Nanobody design against CsiD

The target was protein CsiD from Gammaproteobacteria.

Target sequence: MNSDNSDSYLRQPHRVMELHNDGTYVEEDTDFNLMLKIDEQNMEGGNSLLLHLDDWEDLEKFSTHPLAFRDIRWAVPPSKNISKETYHPVFDTDVNGDLITSYIDQFAQPANFEEGVWLSELGESFESSKGIQSIRVPVGSFLLINNHMWLHGRDKFTPHEGLRRELMRQRGYFTHKKTLRKPRQ

Starting nanobody, numbered sequentially along the chain: QVQLVESGGGSVQPGGSLRLSCVVSGYGYSIPSMGWFRQVPGKGLEWVSGIETSDGSTYYADSVKGRFTISQDNAKNTVYLQMNSLKPEDTAMYYCAALTRDLDTGRHKLYWGKGTQVTVSS

In silico complex, binder last:
Amino acid sequence: MNSDNSDSYLRQPHRVMELHNDGTYVEEDTDFNLMLKIDEQNMEGGNSLLLHLDDWEDLEKFSTHPLAFRDIRWAVPPSKNISKETYHPVFDTDVNGDLITSYIDQFAQPANFEEGVWLSELGESFESSKGIQSIRVPVGSFLLINNHMWLHGRDKFTPHEGLRRELMRQRGYFTHKKTLRKPRQ
Amino acid sequence: QVQLVESGGGSVQPGGSLRLSCVVSGYGYSIPSMGWFRQVPGKGLEWVSGIETSDGSTYYADSVKGRFTISQDNAKNTVYLQMNSLKPEDTAMYYCAALTRDLDTGRHKLYWGKGTQVTVSS
Repeated sequence: MNSDNSDSYLRQPHRVMELHNDGTYVEEDTDFNLMLKIDEQNMEGGNSLLLHLDDWEDLEKFSTHPLAFRDIRWAVPPSKNISKETYHPVFDTDVNGDLITSYIDQFAQPANFEEGVWLSELGESFESSKGIQSIRVPVGSFLLINNHMWLHGRDKFTPHEGLRRELMRQRGYFTHKKTLRKPRQ
Repeated sequence: QVQLVESGGGSVQPGGSLRLSCVVSGYGYSIPSMGWFRQVPGKGLEWVSGIETSDGSTYYADSVKGRFTISQDNAKNTVYLQMNSLKPEDTAMYYCAALTRDLDTGRHKLYWGKGTQVTVSS
């Protein structure tokens, strides 16, 4: 049996894309994520999923945990022959003292069992949050997300013959560190 | 689908020994990181011990250090918890847990067995 799960789930179309922040394994800041819906035909499901940290029920539980501000290793799988890795916590604060996250479980490389358990519980808490908003982005429309205070993903969809879905994604940063804030609820 | 089956629980007098086993299946390519937890009725779940299958490193809660030993047999996909010098305080339902990446999402996921009862009483 061969179960190489290093890459396939990151690019596959119909499965849920779980909540995350972009740019977790690179040195550069990723302040925003821009997603443009280019094409979508014969699709059921596949809404954008969004969770603001302030709407997450377990924010205090996880942000006060001893591991919250400890470095985690973030790396692309070695089978990609890519040497990019970074070390940083899941939680940090912005210049105003507001909590922010940098998280994608699929690139987290826990150093020990305790870190892995915490990451598993963290991911389960995100994915079960009642604060998740589900948004359908029309073709020709875009979604601009504060990548520090919002986790984003995509709901599953049923594969169908003739299904088409295409997004254009752009990531970037602002030169002024205080320009990104959560939208009002 | 990951499945975990514990065995080896039972009743023993204080000072006695038991060996718990946990057979793991359905996790794909390699045996996952493993741990033991326990729950006393009316109390929360308590971590007991863990083992990193990649390098064999072992970890223990302070309450069991020196008395309990976790080990693995990769050929049998089995993790053991040797429990010596048992005390009445060790009475609990013992659960095996496996940490591995979910095959569909790749996220770290914790899987649990159904538990095996350990009772220490005179």

All structures and binding changes described here were computed predictions, not measurements.

The first mutant carried L99M in CDR3, where leucine lay against target helix residues F113 and G116. With L99M, predicted affinity fell sharply, and the starting design remained the incumbent. The mutant could not be reliably placed on the target. Perhaps the longer, more flexible methionine fitted poorly so close to the helix.

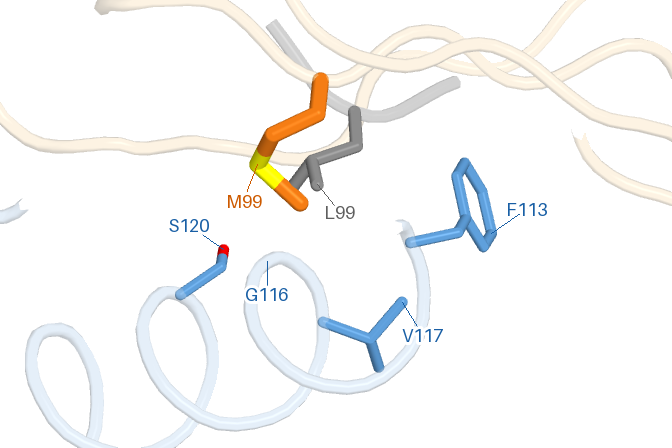
Binder L99M near target F113, G116, V117 and S120, with the old side chain gray, the new one orange and target residues blue. Each close-up shows one of several predicted models, with close polar atoms joined by dashes; the description keeps to bonds found in a majority of the models.

The second mutant combined S33Y in CDR1 with H108I in CDR3. Serine had touched target F113, while histidine had contacted target D105, A108, P110 and S120, with hydrogen bonds to D105 and S120. The computed verdict on the pair was favorable, and it became the incumbent. Binder Y33 covered target A111, N112 and F113 and hydrogen-bonded to the backbone of P110 and A111. Binder I108 kept a backbone hydrogen bond to target D105 and nestled against P110, L119 and S120. Better burial of nonpolar surface could have helped at either position, but the contributions were not separable.

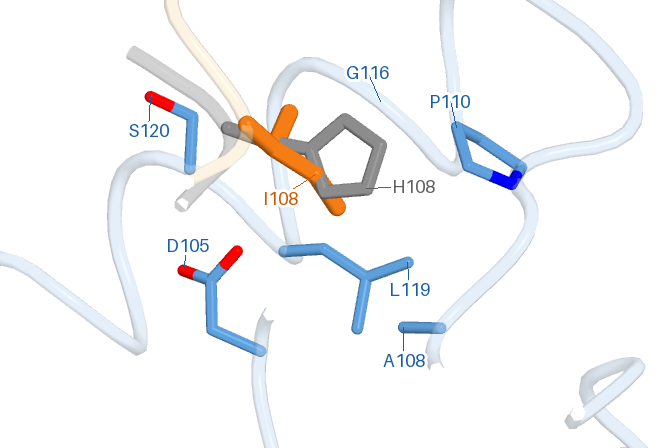
Binder H108I among target D105, A108, P110, L119 and S120.

Next came D104N with I108H, both in CDR3. Aspartate had only grazed target Q12 and R15, whereas isoleucine had rested on P110, L119 and S120. Evaluation suggested much poorer binding, and neither replacement was kept. Binder N104 stayed peripheral, and H108 gained hydrogen bonds to target S120 and the A108 backbone, while binder Y33 and T105 lost theirs to target A111 and Q106, respectively. Polar histidine may have suited this partly nonpolar patch less well, though D104N could also have contributed.

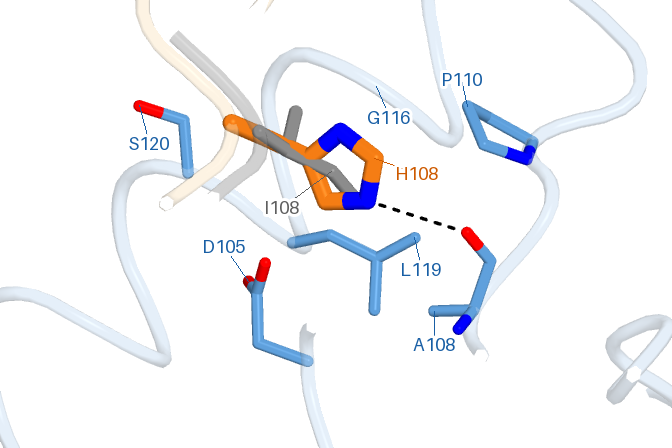
Binder I108H beside target D105, A108, P110, L119 and S120.

L99P replaced the leucine lying against target F113 and G116. Carrying proline, the binder was predicted to attach more firmly, and this mutant became the incumbent. Proline retained those contacts and added target V117. Nearby, binder R101 gained a hydrogen bond to the target Q106 backbone but lost its salt bridge to D105. A compact nonpolar side chain probably sat more snugly on the helix.

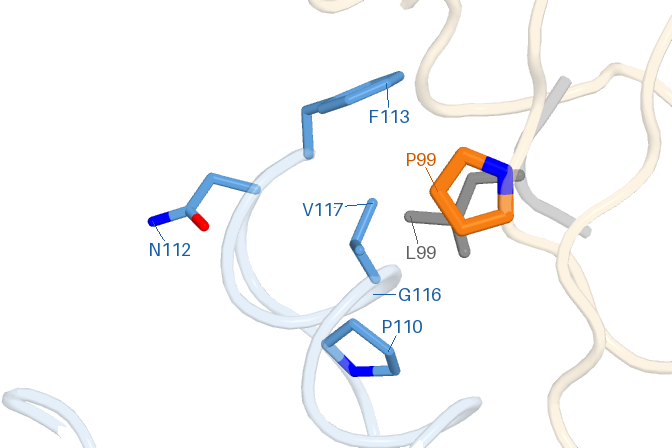
Binder L99P facing target F113, G116 and V117.

R101E reversed the charge of a CDR3 arginine that had leaned on target Q106 and hydrogen-bonded to the backbone of D105, Q106 and A108. With glutamate, modelled affinity dropped steeply, so arginine stayed. No dependable bound arrangement emerged. Arginine can donate hydrogen bonds to backbone carbonyls and charged glutamate cannot, which likely mattered, as might repulsion from target D105.

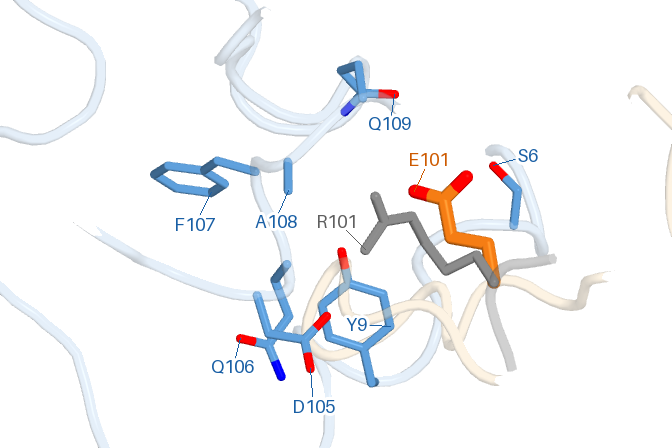
Binder R101E laid onto the earlier design's pose, near target D105, Q106, F107 and A108.

P99V exchanged the proline touching target F113, G116 and V117 for valine. The predicted effect on binding was neutral, and the incumbent kept proline. Valine touched the same residues, suggesting that compactness mattered more than proline's ring. Hydrogen bonds appeared from the binder's I108 and L110 backbone to target S120, as did a salt bridge from binder K109 to target E124, without evident benefit.

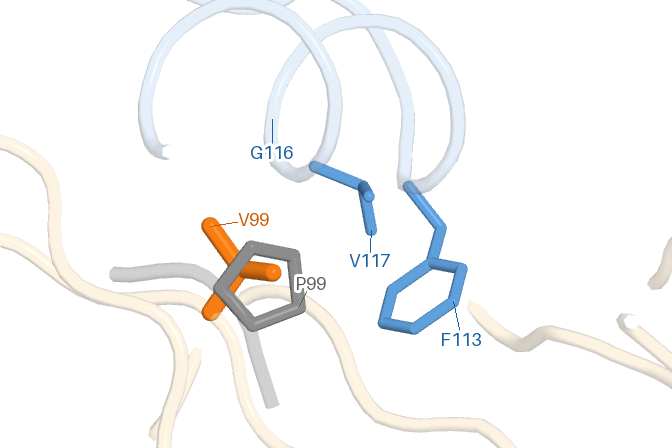
Binder P99V against target F113, G116 and V117.

G106N added a side chain to a CDR3 glycine that had faintly contacted target Y9, D105 and Q106. The calculation pointed to poorer binding, and the replacement was dropped. Asparagine pressed against target Q106. The salt bridge to target D105 passed from binder R107 to R101, and binder L103 lost contact with target S6. Glycine may have allowed a loop shape that asparagine disturbed.

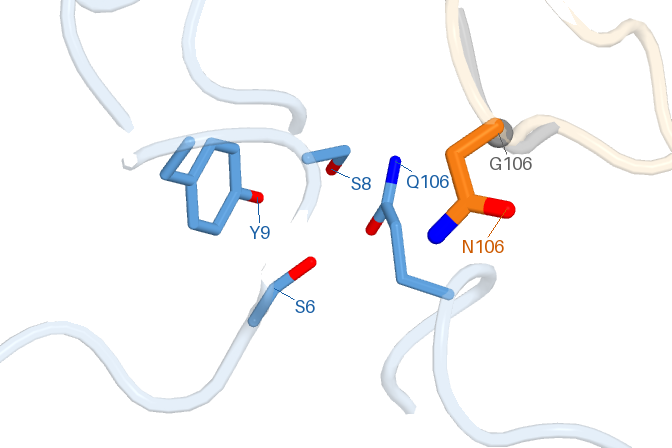
Binder G106N near target S6, S8, Y9 and Q106.

Y33F removed the hydroxyl from the tyrosine that had covered target P110 through F113 and hydrogen-bonded to the P110 and A111 backbone. Carrying phenylalanine, the binder was expected to hold more firmly, making it the new incumbent. The ring kept its packing without the hydrogen bonds, and binder E52 gained contact with target N112. The ring therefore seemed to be the useful part, and the hydroxyl's bonds may not have repaid the cost of taking it out of water.

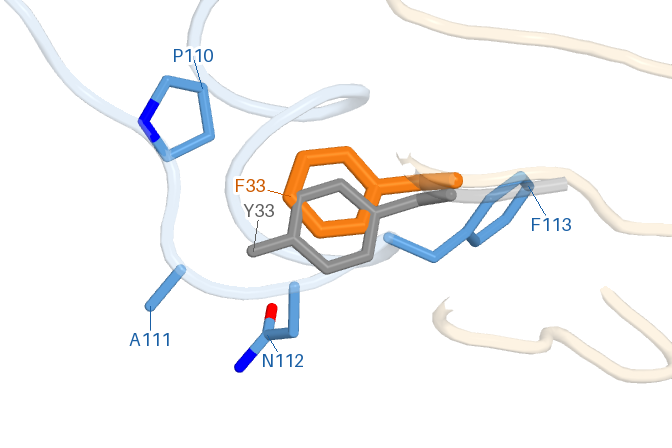
Binder Y33F alongside target P110, A111, N112 and F113.

The next mutant paired F33K with I108S. Phenylalanine had spanned target P110 through F113, and isoleucine had touched A108, P110, L119 and S120 while its backbone bonded to D105. With both replacements, predicted affinity fell a long way, and the incumbent stood. The modelled complex was too uncertain to assign contacts. Putting a charged and a small polar residue in place of hydrophobic ones plausibly removed important packing, though neither could be blamed alone.

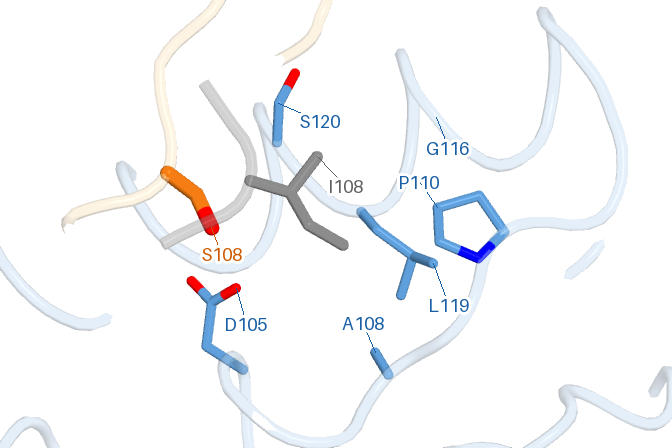
Binder I108S laid onto the earlier design's pose, among target D105, A108, P110, L119 and S120.

D104E lengthened the aspartate that had skimmed target Y9, Q12 and R15. The computed verdict was neutral, so aspartate was retained. Glutamate made the same marginal contacts, suggesting that the length of an acidic side chain mattered little at this edge.

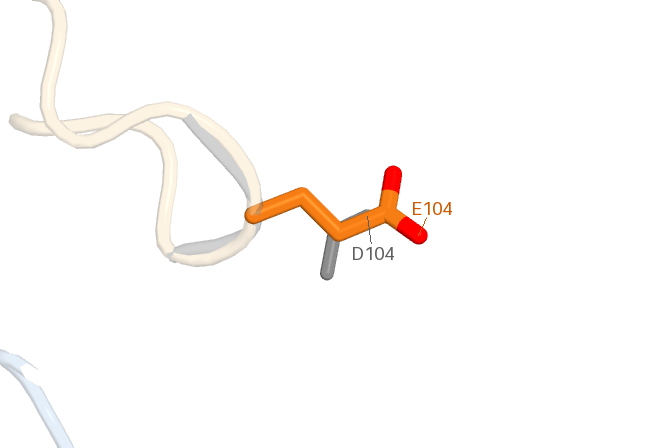
Binder D104E, with no target residue close enough to be drawn.

P99V was then combined with L110S in CDR3. Proline had contacted target F113, G116 and V117, and leucine had rested on V117. Evaluation suggested better binding, and both replacements entered the incumbent. Valine preserved proline's contacts, while serine hydrogen-bonded to target S120. Binder W47, A97 and W112 gained packing against target E114, F113 and V117, respectively, although binder R101 and R107 lost packing against target Q106 and E127. Because P99V alone had been neutral, L110S was the likelier contributor, though that earlier mutant still had tyrosine at position 33. A smaller polar residue may have let its neighbors settle onto the helix.

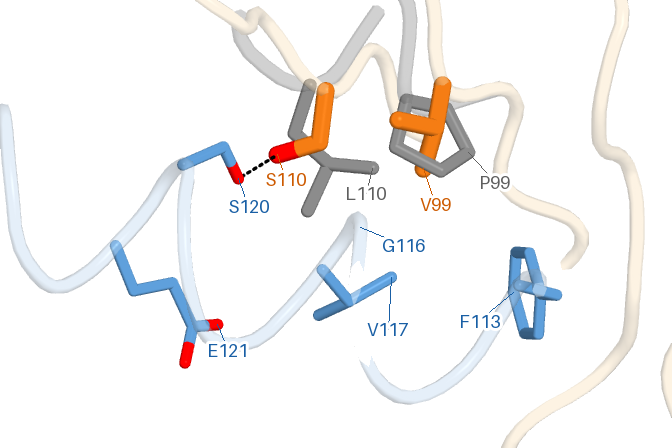
Binder P99V and L110S along target F113, G116, V117, S120 and E121.

L103M and D104E altered CDR3 residues that had only brushed the target, leucine at Y9 and aspartate at Q12 and R15. Carrying both, the binder was predicted to attach about as firmly as before, and neither was adopted. Methionine touched target N5 and hydrogen-bonded through its backbone to S8, glutamate remained marginal, and binder I108 gained contact with target G116. Contacts near the target's N terminus, possibly a mobile stretch, seemed to add little.

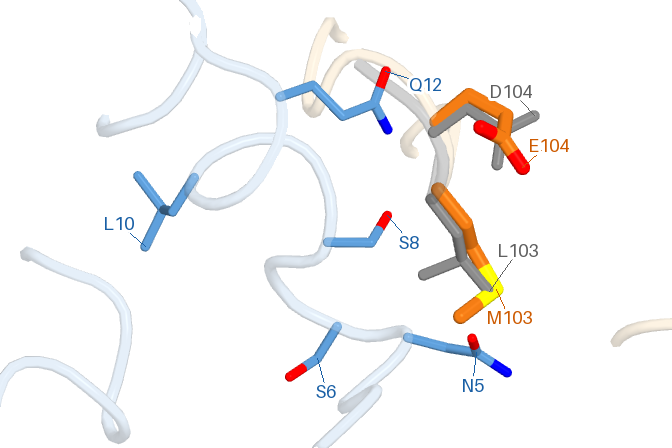
Binder L103M and D104E near target N5, S6, S8, L10 and Q12.

S110T added a methyl group to the serine bonded to target S120. With threonine, computed affinity stayed about where it was, and serine remained. The hydrogen bond persisted, consistent with either small hydroxyl-bearing residue serving here.

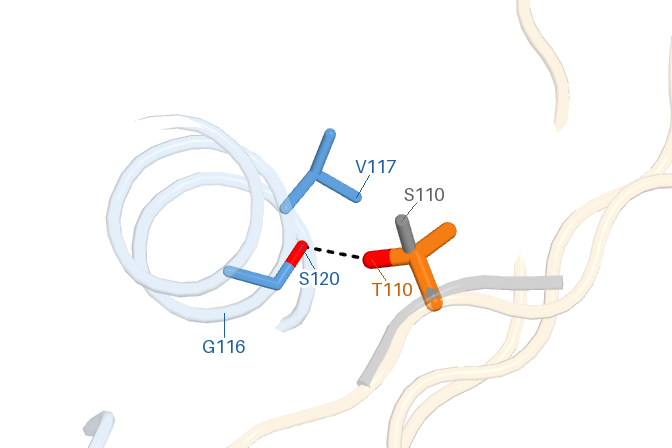
Binder S110T beside target G116, V117 and S120.

L103D put a charge in place of the leucine that had grazed target Y9. The modelled verdict was neutral, leaving the incumbent unchanged. The aspartate's backbone hydrogen-bonded to target S8, and binder I108 again picked up target G116. Tolerance of both methionine and aspartate implied that this side chain contributed little.

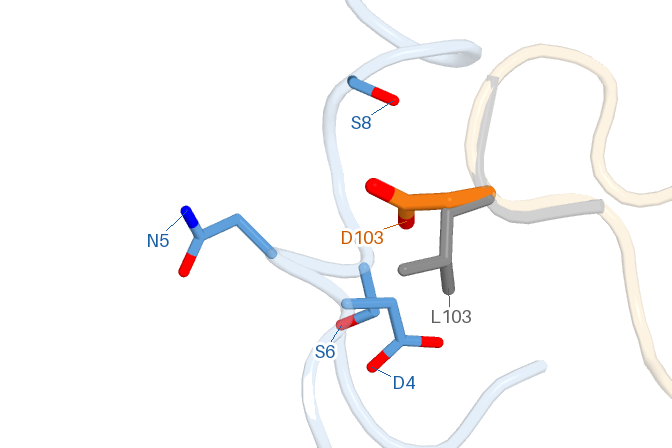
Binder L103D near target D4, N5, S6 and S8.

Another mutant joined E52S in CDR2 with R101L. Glutamate had touched target N112, and arginine had bonded to the target backbone at D105, Q106 and A108. The calculation indicated far poorer binding, and the pair was discarded. Neither new residue held a consistent contact with the target. Given the R101E result, losing arginine's hydrogen bonds was a likely cause, but E52S was never tested alone.

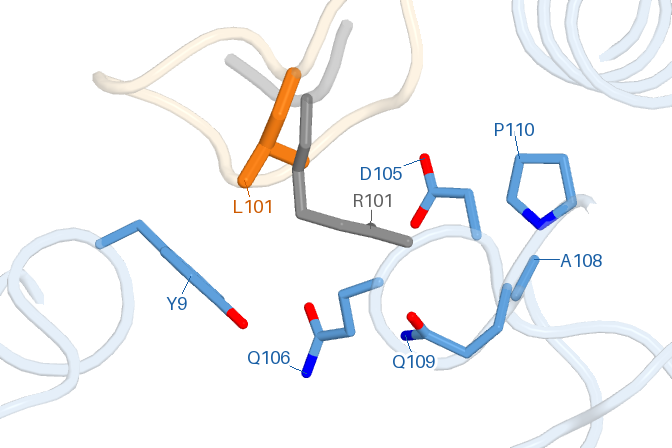
Binder R101L near target Y9, D105, Q106 and A108.

The best design was the incumbent established by P99V with L110S. It differed from the start by S33F, L99V, H108I and L110S, had a confidently modelled interface, and was predicted to bind far better.

Final sequence: QVQLVESGGGSVQPGGSLRLSCVVSGYGYSIPFMGWFRQVPGKGLEWVSGIETSDGSTYYADSVKGRFTISQDNAKNTVYLQMNSLKPEDTAMYYCAAVTRDLDTGRIKSYWGKGTQVTVSS

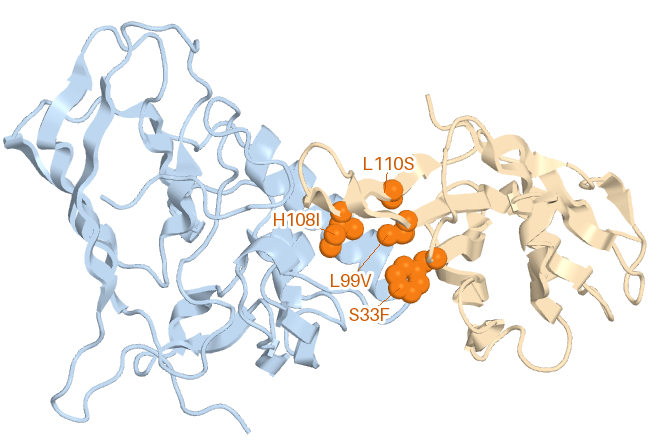
The whole final complex, with the target pale blue, the binder pale orange and side chains that differ from the start as orange spheres.

Overall, the predictions favored hydrophobic cover around target F113 and its neighbors P110, G116, V117 and L119. On the binder, that meant an aromatic ring at 33, preferably phenylalanine, compact valine or proline at 99, and probably isoleucine at 108, a position only ever changed in pairs. Binder F37, W47, A97 and W112 completed this surface but were never varied. The favored polar features of the binder were arginine at 101 to engage the target backbone, and serine or threonine at 110 to meet target S120. Binder R107 and K109, also untested, supplied salt bridges to the acidic target residues, R107 to D105 and both to E124.

The predictions argued against methionine at binder position 99, asparagine in place of G106, loss of R101, and polar residues at 33 and 108 together. The replacements tried at the binder's peripheral positions 103 and 104 offered no predicted gain.